Mutations in a minibinder directed at a bacterial DUF4160 domain-containing protein

The target was a bacterial DUF4160 domain-containing protein: MPKVFDWNGYRFHFFANEGDPREPPHIHVTRGRDTAKFWLRPDVSLAYDRGFPPRVLSELARVIEARRDDIESAWHDFFA

The starting design was a 72-residue minibinder: MSVAELKALMERLVDYVYDNPDEFLRAVAAATGEEEEEELESEEERNERFAYPLAQFVDGLERFIRRRAAAQ

Folding the sequences together gives this model.
């Protein structure tokens, strides 16, 4: 799994085989058995979640928003 | 089967995997022929063995449902 960064015990990462069909830029967040997916464009928004409570999802979205440009650059570098 | 019914079925399958994590990992190992004796396992190694394959499974299901809804 290509890790982009960790924050507060959450792993923010991509999946290596995101090329077929290629989706818009996004990032996954996983901790233990809980997982979520966030779109980066046009704004950070939740694609889906499994297990995270709403307050956690809001915090994760804010972290992703704060780092969106770096995450998007990493996405394009990784999937180019 | 409708997109709503398909999503409900897939969510029940995901819930089963969450409730039976060791059974899931044994099934994956049996299906791939991959076995590994864990003498000492870090949190990172456990995440690689369970959390990320499960997260990838969930993503695959959600992508399938989205494509089916779009294809109509």
């Amino acid at each position: 799994m290509p890790k982009v960064f960790d924050w507060n015990g959450y792993r923010f990462h991509f999946f290596a085989n995101e090329g077929d069909p290629r989706e818009p830029p996004h990032i996954h967040v996983t901790r233990g058995r809980d997982t979520a997916k966030f779109w980066l464009r046009p704004d950070v928004s939740l694609a889906y979640d499994r297990g995270f409570p709403p307050r956690v999802l809001s915090e994760l979205a804010r972290v992703i928003e704060a780092r969106r440009d770096d995450i998007e650059s990493a996405w394009h570098d990784f999937f180019a | 089967m409708s997109v709503a019914e398909l999503k409900a079925l897939m969510e029940r399958l995901v819930d089963y995997v969450y409730d039976n994590p060791d059974e899931f990992l044994r099934a994956v190992a049996a299906a791939t022929g991959e076995e590994e004796e864990e003498e000492l396992e870090s949190e990172e190694e456990r995440n690689e063995r369970f959390a990320y394959p499960l997260a990838q499974f969930v993503d695959g299901l959600e992508r399938f449902i989205r494509r089916r809804a779009a294809a109509q």

All structures and changes in binding described here came from computation, and none was measured.

Computationally, the binder carrying p.Arg63Ser bound comparably to the starting design, which remained the incumbent (the best design so far). In binder helix 3, Arg63 had formed salt bridges with target Glu18 and Glu23 and hydrogen bonds to the backbone of target Asp20 and Pro21. Serine only grazed the target, suggesting that these interactions added little net stability.

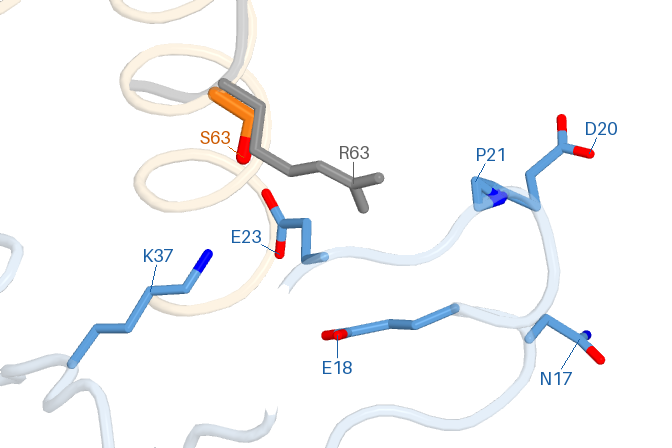
Mutation p.Arg63Ser with target Glu18, Asp20, Pro21 and Glu23, showing the old side chain in gray, the new in orange and target residues in blue. Here and below, any dashes link polar atoms that lie close in one sampled model; the discussion ignores those that don't recur across predictions.

According to the structural model, p.Glu62Trp in helix 3 left binding essentially unaffected. Both side chains rested against target Tyr48, and the larger aromatic surface brought no evident advantage. The mutation was not retained.

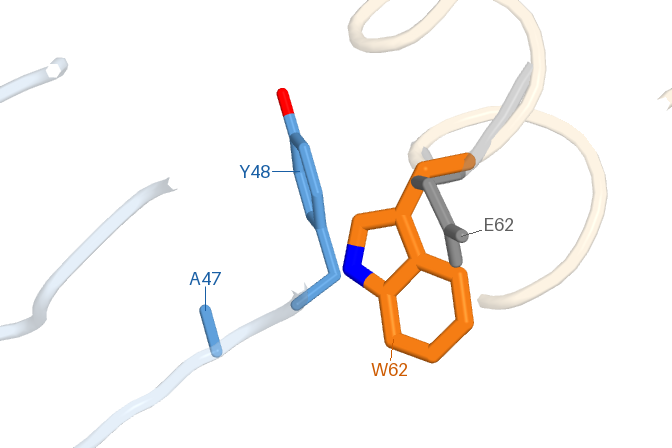
Mutation p.Glu62Trp with target Ala47 and Tyr48.

With p.Ala55Ile and p.Arg66Lys introduced into helix 3, predicted affinity fell. Binder Ala55 had contacted target Thr35, while binder Arg66 had paired with target Glu23 and touched target Trp39. The mutant could not be placed reliably, so crowding by isoleucine was only one possible explanation.

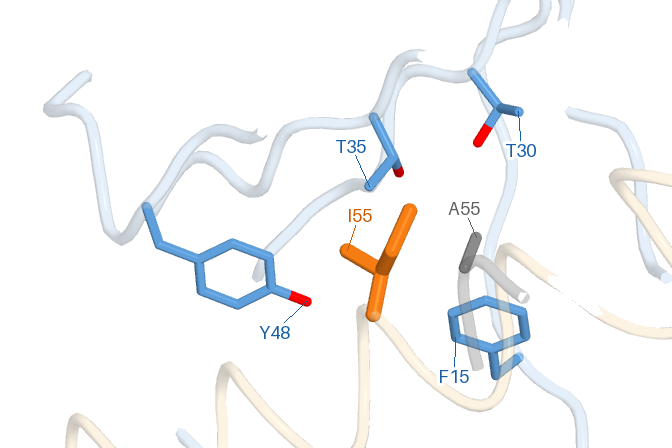
Mutation p.Ala55Ile, overlaid on the earlier pose, with target Phe15, Thr30, Thr35 and Tyr48.

In this binder, p.Asn47Asp and p.Pro53Leu together greatly boosted predicted binding, and the mutant became the incumbent. Neither helix 3 position had made steady target contact. Binder Asp47 now met target Gly32 and Arg33, whereas binder Leu53 still had no stable partner. Binder Tyr18 rearranged its hydrogen bonding to target Arg33 and added a bond to target Asp34, and binder Glu11 gained a backbone hydrogen bond with target Arg50. Removing proline may have regularized the helix, and aspartate may have suited the nearby arginine, but the two effects were not separated.

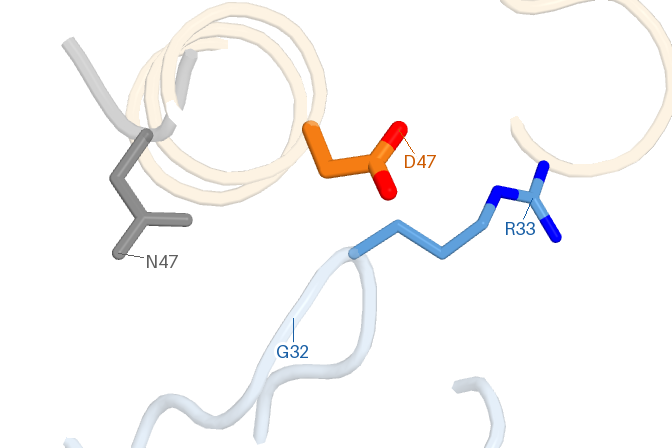
Mutation p.Asn47Asp with target Gly32 and Arg33, the old binder overlaid on the new pose.

Following p.Asp15Gln in helix 1 and p.Gln56Ile in helix 3, modelled binding was sharply reduced. The salt bridge from binder Asp15 to target Arg50 gave way to a marginal contact, and binder Glu11 and Tyr18 lost hydrogen bonds. Isoleucine preserved the contact with target Phe15. The missing charge was thus a plausible cause, although either mutation could have contributed.

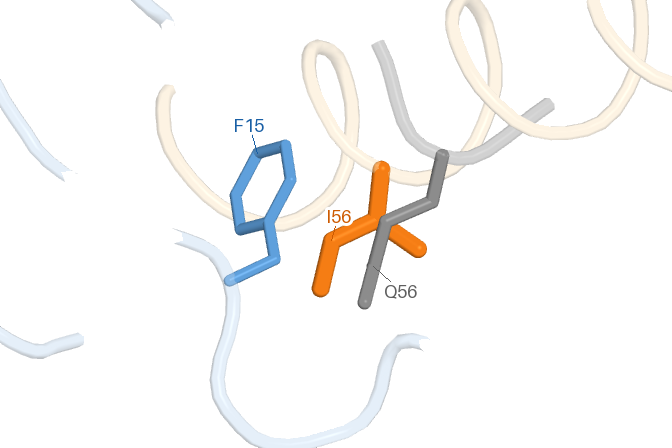
Mutation p.Gln56Ile with target Phe15.

Computationally, the mutant carrying p.Tyr18Leu in helix 1 and p.Leu54Tyr in helix 3 bound about as well as the incumbent, which was kept. Binder Leu18 still touched target Arg33 but lacked the hydrogen bonds to it and to target Asp34. Binder Tyr54 hydrogen-bonded to target Arg50, where leucine had only packed, so a gain may have offset a loss.

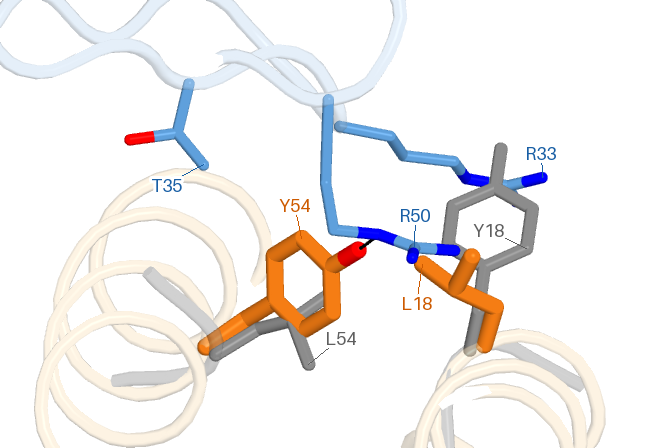
Mutations p.Tyr18Leu and p.Leu54Tyr with target Arg33, Thr35 and Arg50, the old binder overlaid on the new pose.

According to the structural model, p.Phe50Trp in helix 3 strongly decreased binding. Tryptophan lay against target Arg33, as phenylalanine had, but that arginine lost a hydrogen bond with binder Tyr18 and contacts with binder Asp47 and Ala51. The larger ring apparently disturbed the residues gathered around it.

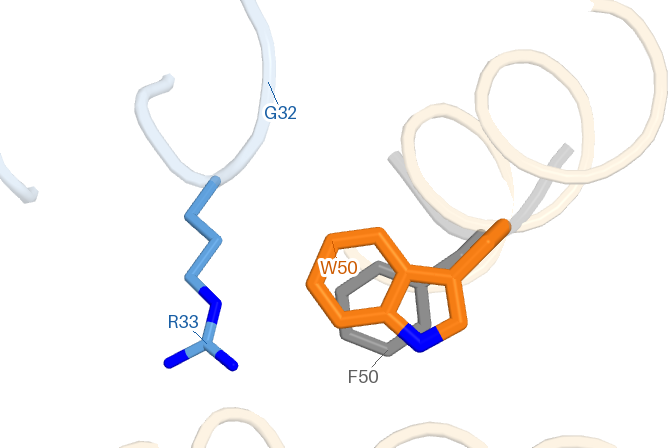
Mutation p.Phe50Trp with target Gly32 and Arg33, the old binder overlaid on the new pose.

With p.Val14Glu and p.Asp15Gln introduced into helix 1, computed affinity dropped. Binder Glu14 kept valine's contact with target Arg50 and added a salt bridge, but the bridges from binder positions 11 and 15 to that arginine disappeared. One relocated carboxylate seemed a poor substitute for the original pair.

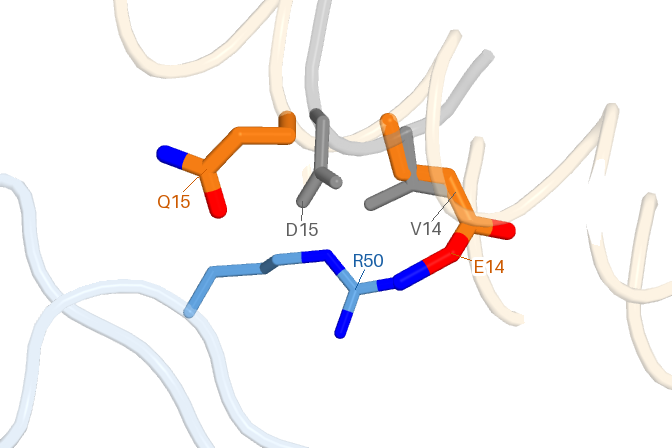
Mutations p.Val14Glu and p.Asp15Gln with target Arg50.

In this binder, p.Ala55Phe severely reduced predicted binding. The incumbent's Ala55 sat against target Phe15 and made a backbone hydrogen bond with target Tyr48. So close an approach probably left no room for a phenyl ring, although the mutant gave no dependable pose to confirm this.

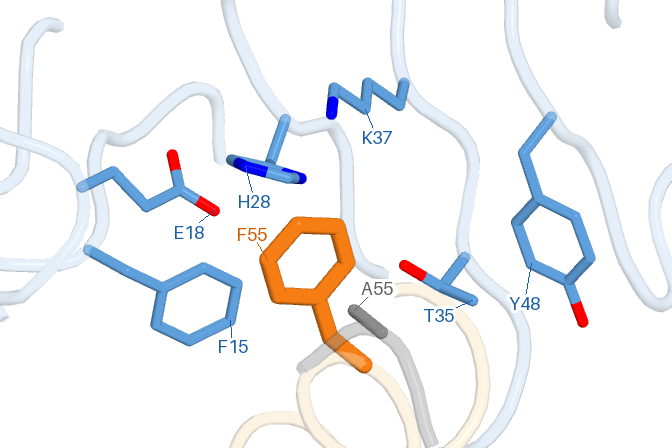
Mutation p.Ala55Phe with target Phe15, His28, Thr35 and Tyr48.

Following p.Tyr18Leu and p.Arg63Asn, modelled binding was weakened. Leucine gave up tyrosine's hydrogen bonds to target Arg33 and Asp34, the pose shifted, and binder Asp47 lost its target contacts. Binder position 63 hardly reached the target before or after, making loss of the tyrosine the likelier cause.

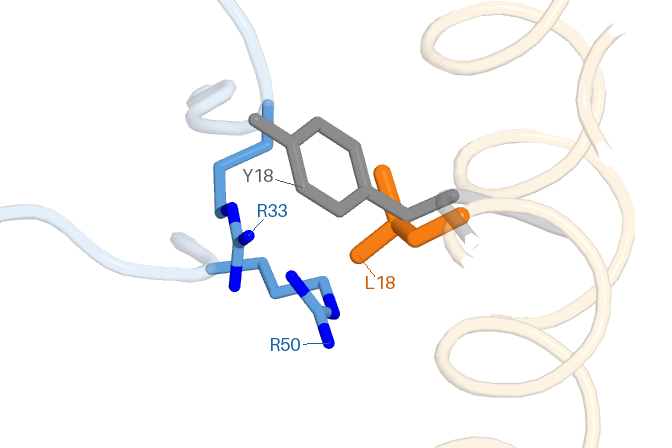
Mutation p.Tyr18Leu with target Arg33 and Arg50, the old binder overlaid on the new pose.

Computationally, the binder carrying p.Val58Ile in helix 3 bound more favorably than the incumbent and replaced it, retaining p.Asn47Asp and p.Pro53Leu. Both side chains contacted target Tyr48, and no new interaction explained the gain. The extra methylene group may have fitted more snugly against the ring.

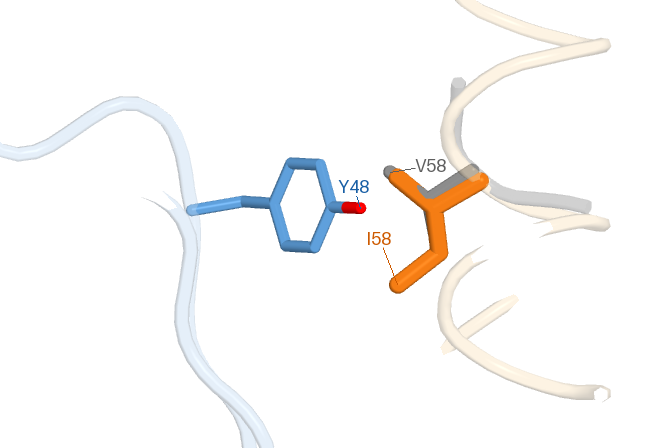
Mutation p.Val58Ile with target Tyr48.

According to the structural model, p.Val14Glu with p.Asp59Asn greatly decreased binding. Binder Val14 had touched target Arg50, while Asp59 in binder helix 3 had hydrogen-bonded to target His28 and Tyr48 and formed a salt bridge with target Lys37. Neutralizing that aspartate could have undermined the network, but no reliable pose emerged and neither mutation was tested alone.

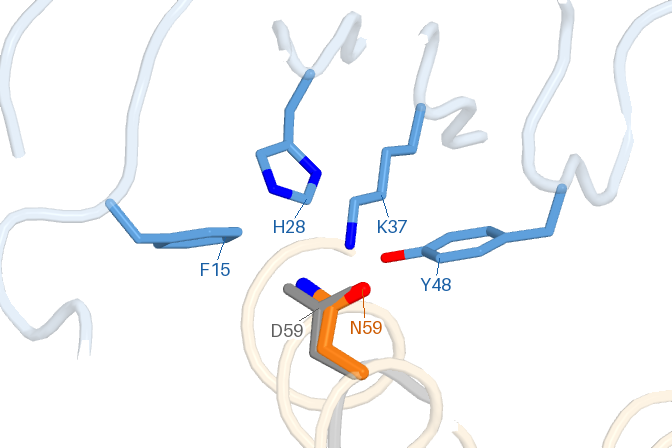
Mutation p.Asp59Asn, overlaid on the earlier pose, with target His28, Lys37 and Tyr48.

With p.Val14Asp and p.Gln56Gly introduced, predicted affinity fell steeply. Binder Asp14 gained a salt bridge to target Arg50 while binder Glu11 lost its own, suggesting competition between the acids. Glycine gave up most of glutamine's contact with target Phe15 and may also have destabilized helix 3.

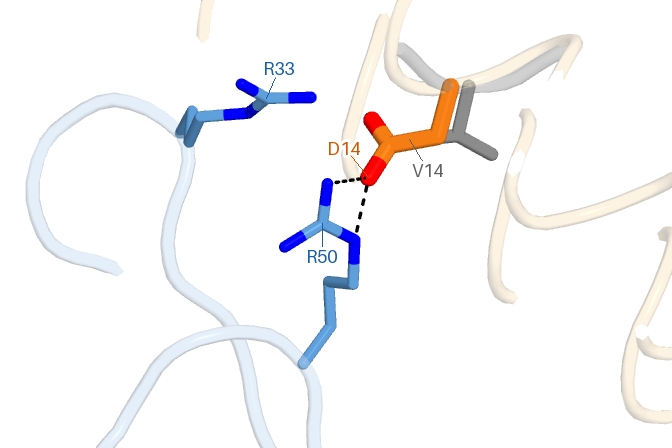
Mutation p.Val14Asp with target Arg33 and Arg50, the old binder overlaid on the new pose.

In this binder, p.Tyr52Val in helix 3 did not appreciably alter computed binding, and the incumbent stood. Valine kept contacts with target Met1 and Phe15 but lost those with target His13 and Thr30 and the hydrogen bond to target Arg11. Tyrosine's longer reach therefore appeared dispensable.

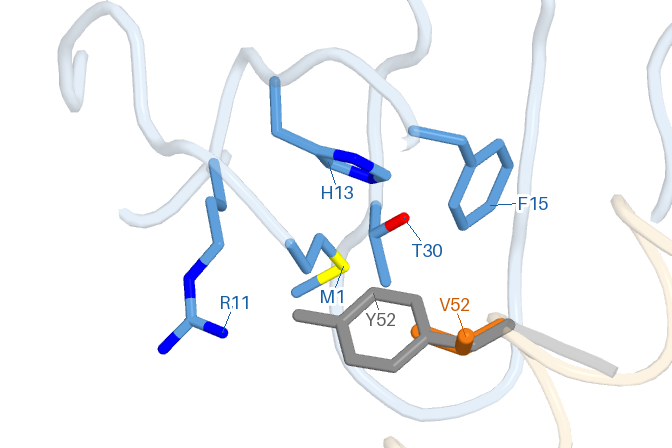
Mutation p.Tyr52Val with target Met1, Arg11, His13, Phe15 and Thr30.

Following p.Tyr18Leu alone, predicted binding was reduced. Tyrosine had hydrogen-bonded to target Arg33 and Asp34 and reached target Arg50 and Gly51, whereas leucine merely lay against target Arg33. This supported the inference that p.Leu54Tyr had compensated for the same loss earlier.

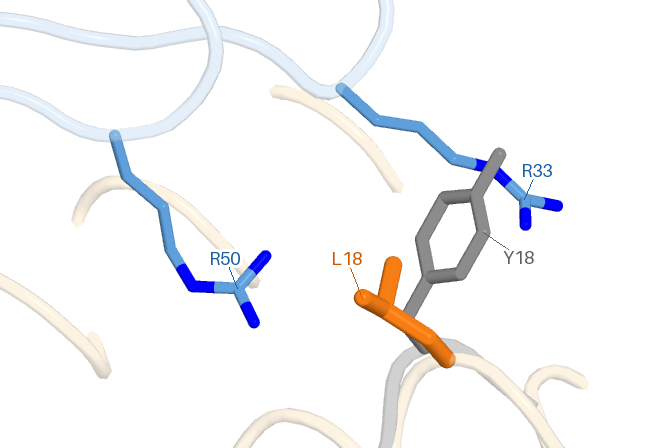
Mutation p.Tyr18Leu with target Arg33 and Arg50, the old binder overlaid on the new pose.

Computationally, the mutant carrying p.Asp15Val and p.Ala55Val bound far less favorably than the incumbent. The first mutation removed a charge that had paired with target Arg50, and the second put a branched side chain where alanine had met target Phe15. Either could have been responsible, and the bound arrangement was too uncertain to distinguish them.

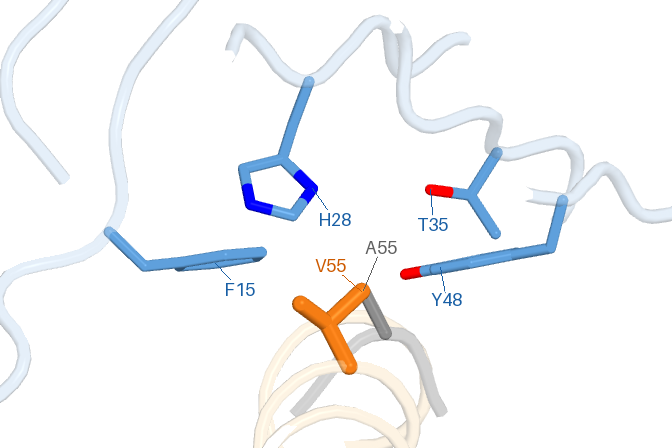
Mutation p.Ala55Val with target Phe15, His28, Thr35 and Tyr48.

The best design carried p.Asn47Asp, p.Pro53Leu and p.Val58Ile, had a confidently modelled interface, and was predicted to bind far better than the starting design: MSVAELKALMERLVDYVYDNPDEFLRAVAAATGEEEEEELESEEERDERFAYLLAQFIDGLERFIRRRAAAQ

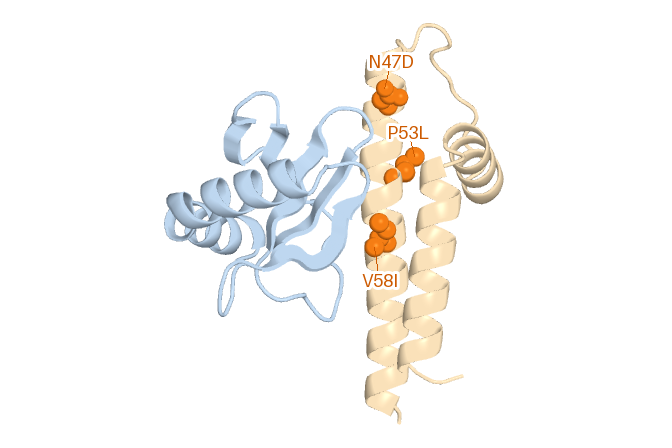
The final complex, with the target in pale blue, the binder in pale orange and side chains differing from the start as orange spheres.

Overall, the predictions favored a binder that engaged target Arg33 and Arg50 while laying helix 3 across target Phe15 and Tyr48. Target Arg50 was best served by acids at binder positions 11 and 15, with valine at 14. Target Arg33 was suited by the hydrogen-bonding ring of binder Tyr18 and by binder Phe50, and the largest predicted gain came from introducing binder Asp47 and Leu53 together. Further along helix 3, the models favored a small residue at 55, glutamine at 56, hydrophobic isoleucine at 58, and aspartate at 59 facing target His28, Lys37 and Tyr48. The evidence for binder positions 14, 15, 56 and 59 came from double mutants, and that for position 11 from contacts alone.

Binder positions 52, 62 and 63 tolerated the single substitutions tried. The predictions argued against enlarging binder Ala55 or Phe50 and against replacing binder Tyr18 without compensation. Less directly, they also disfavored an acid at binder position 14 and loss of the charge at 15 or 59.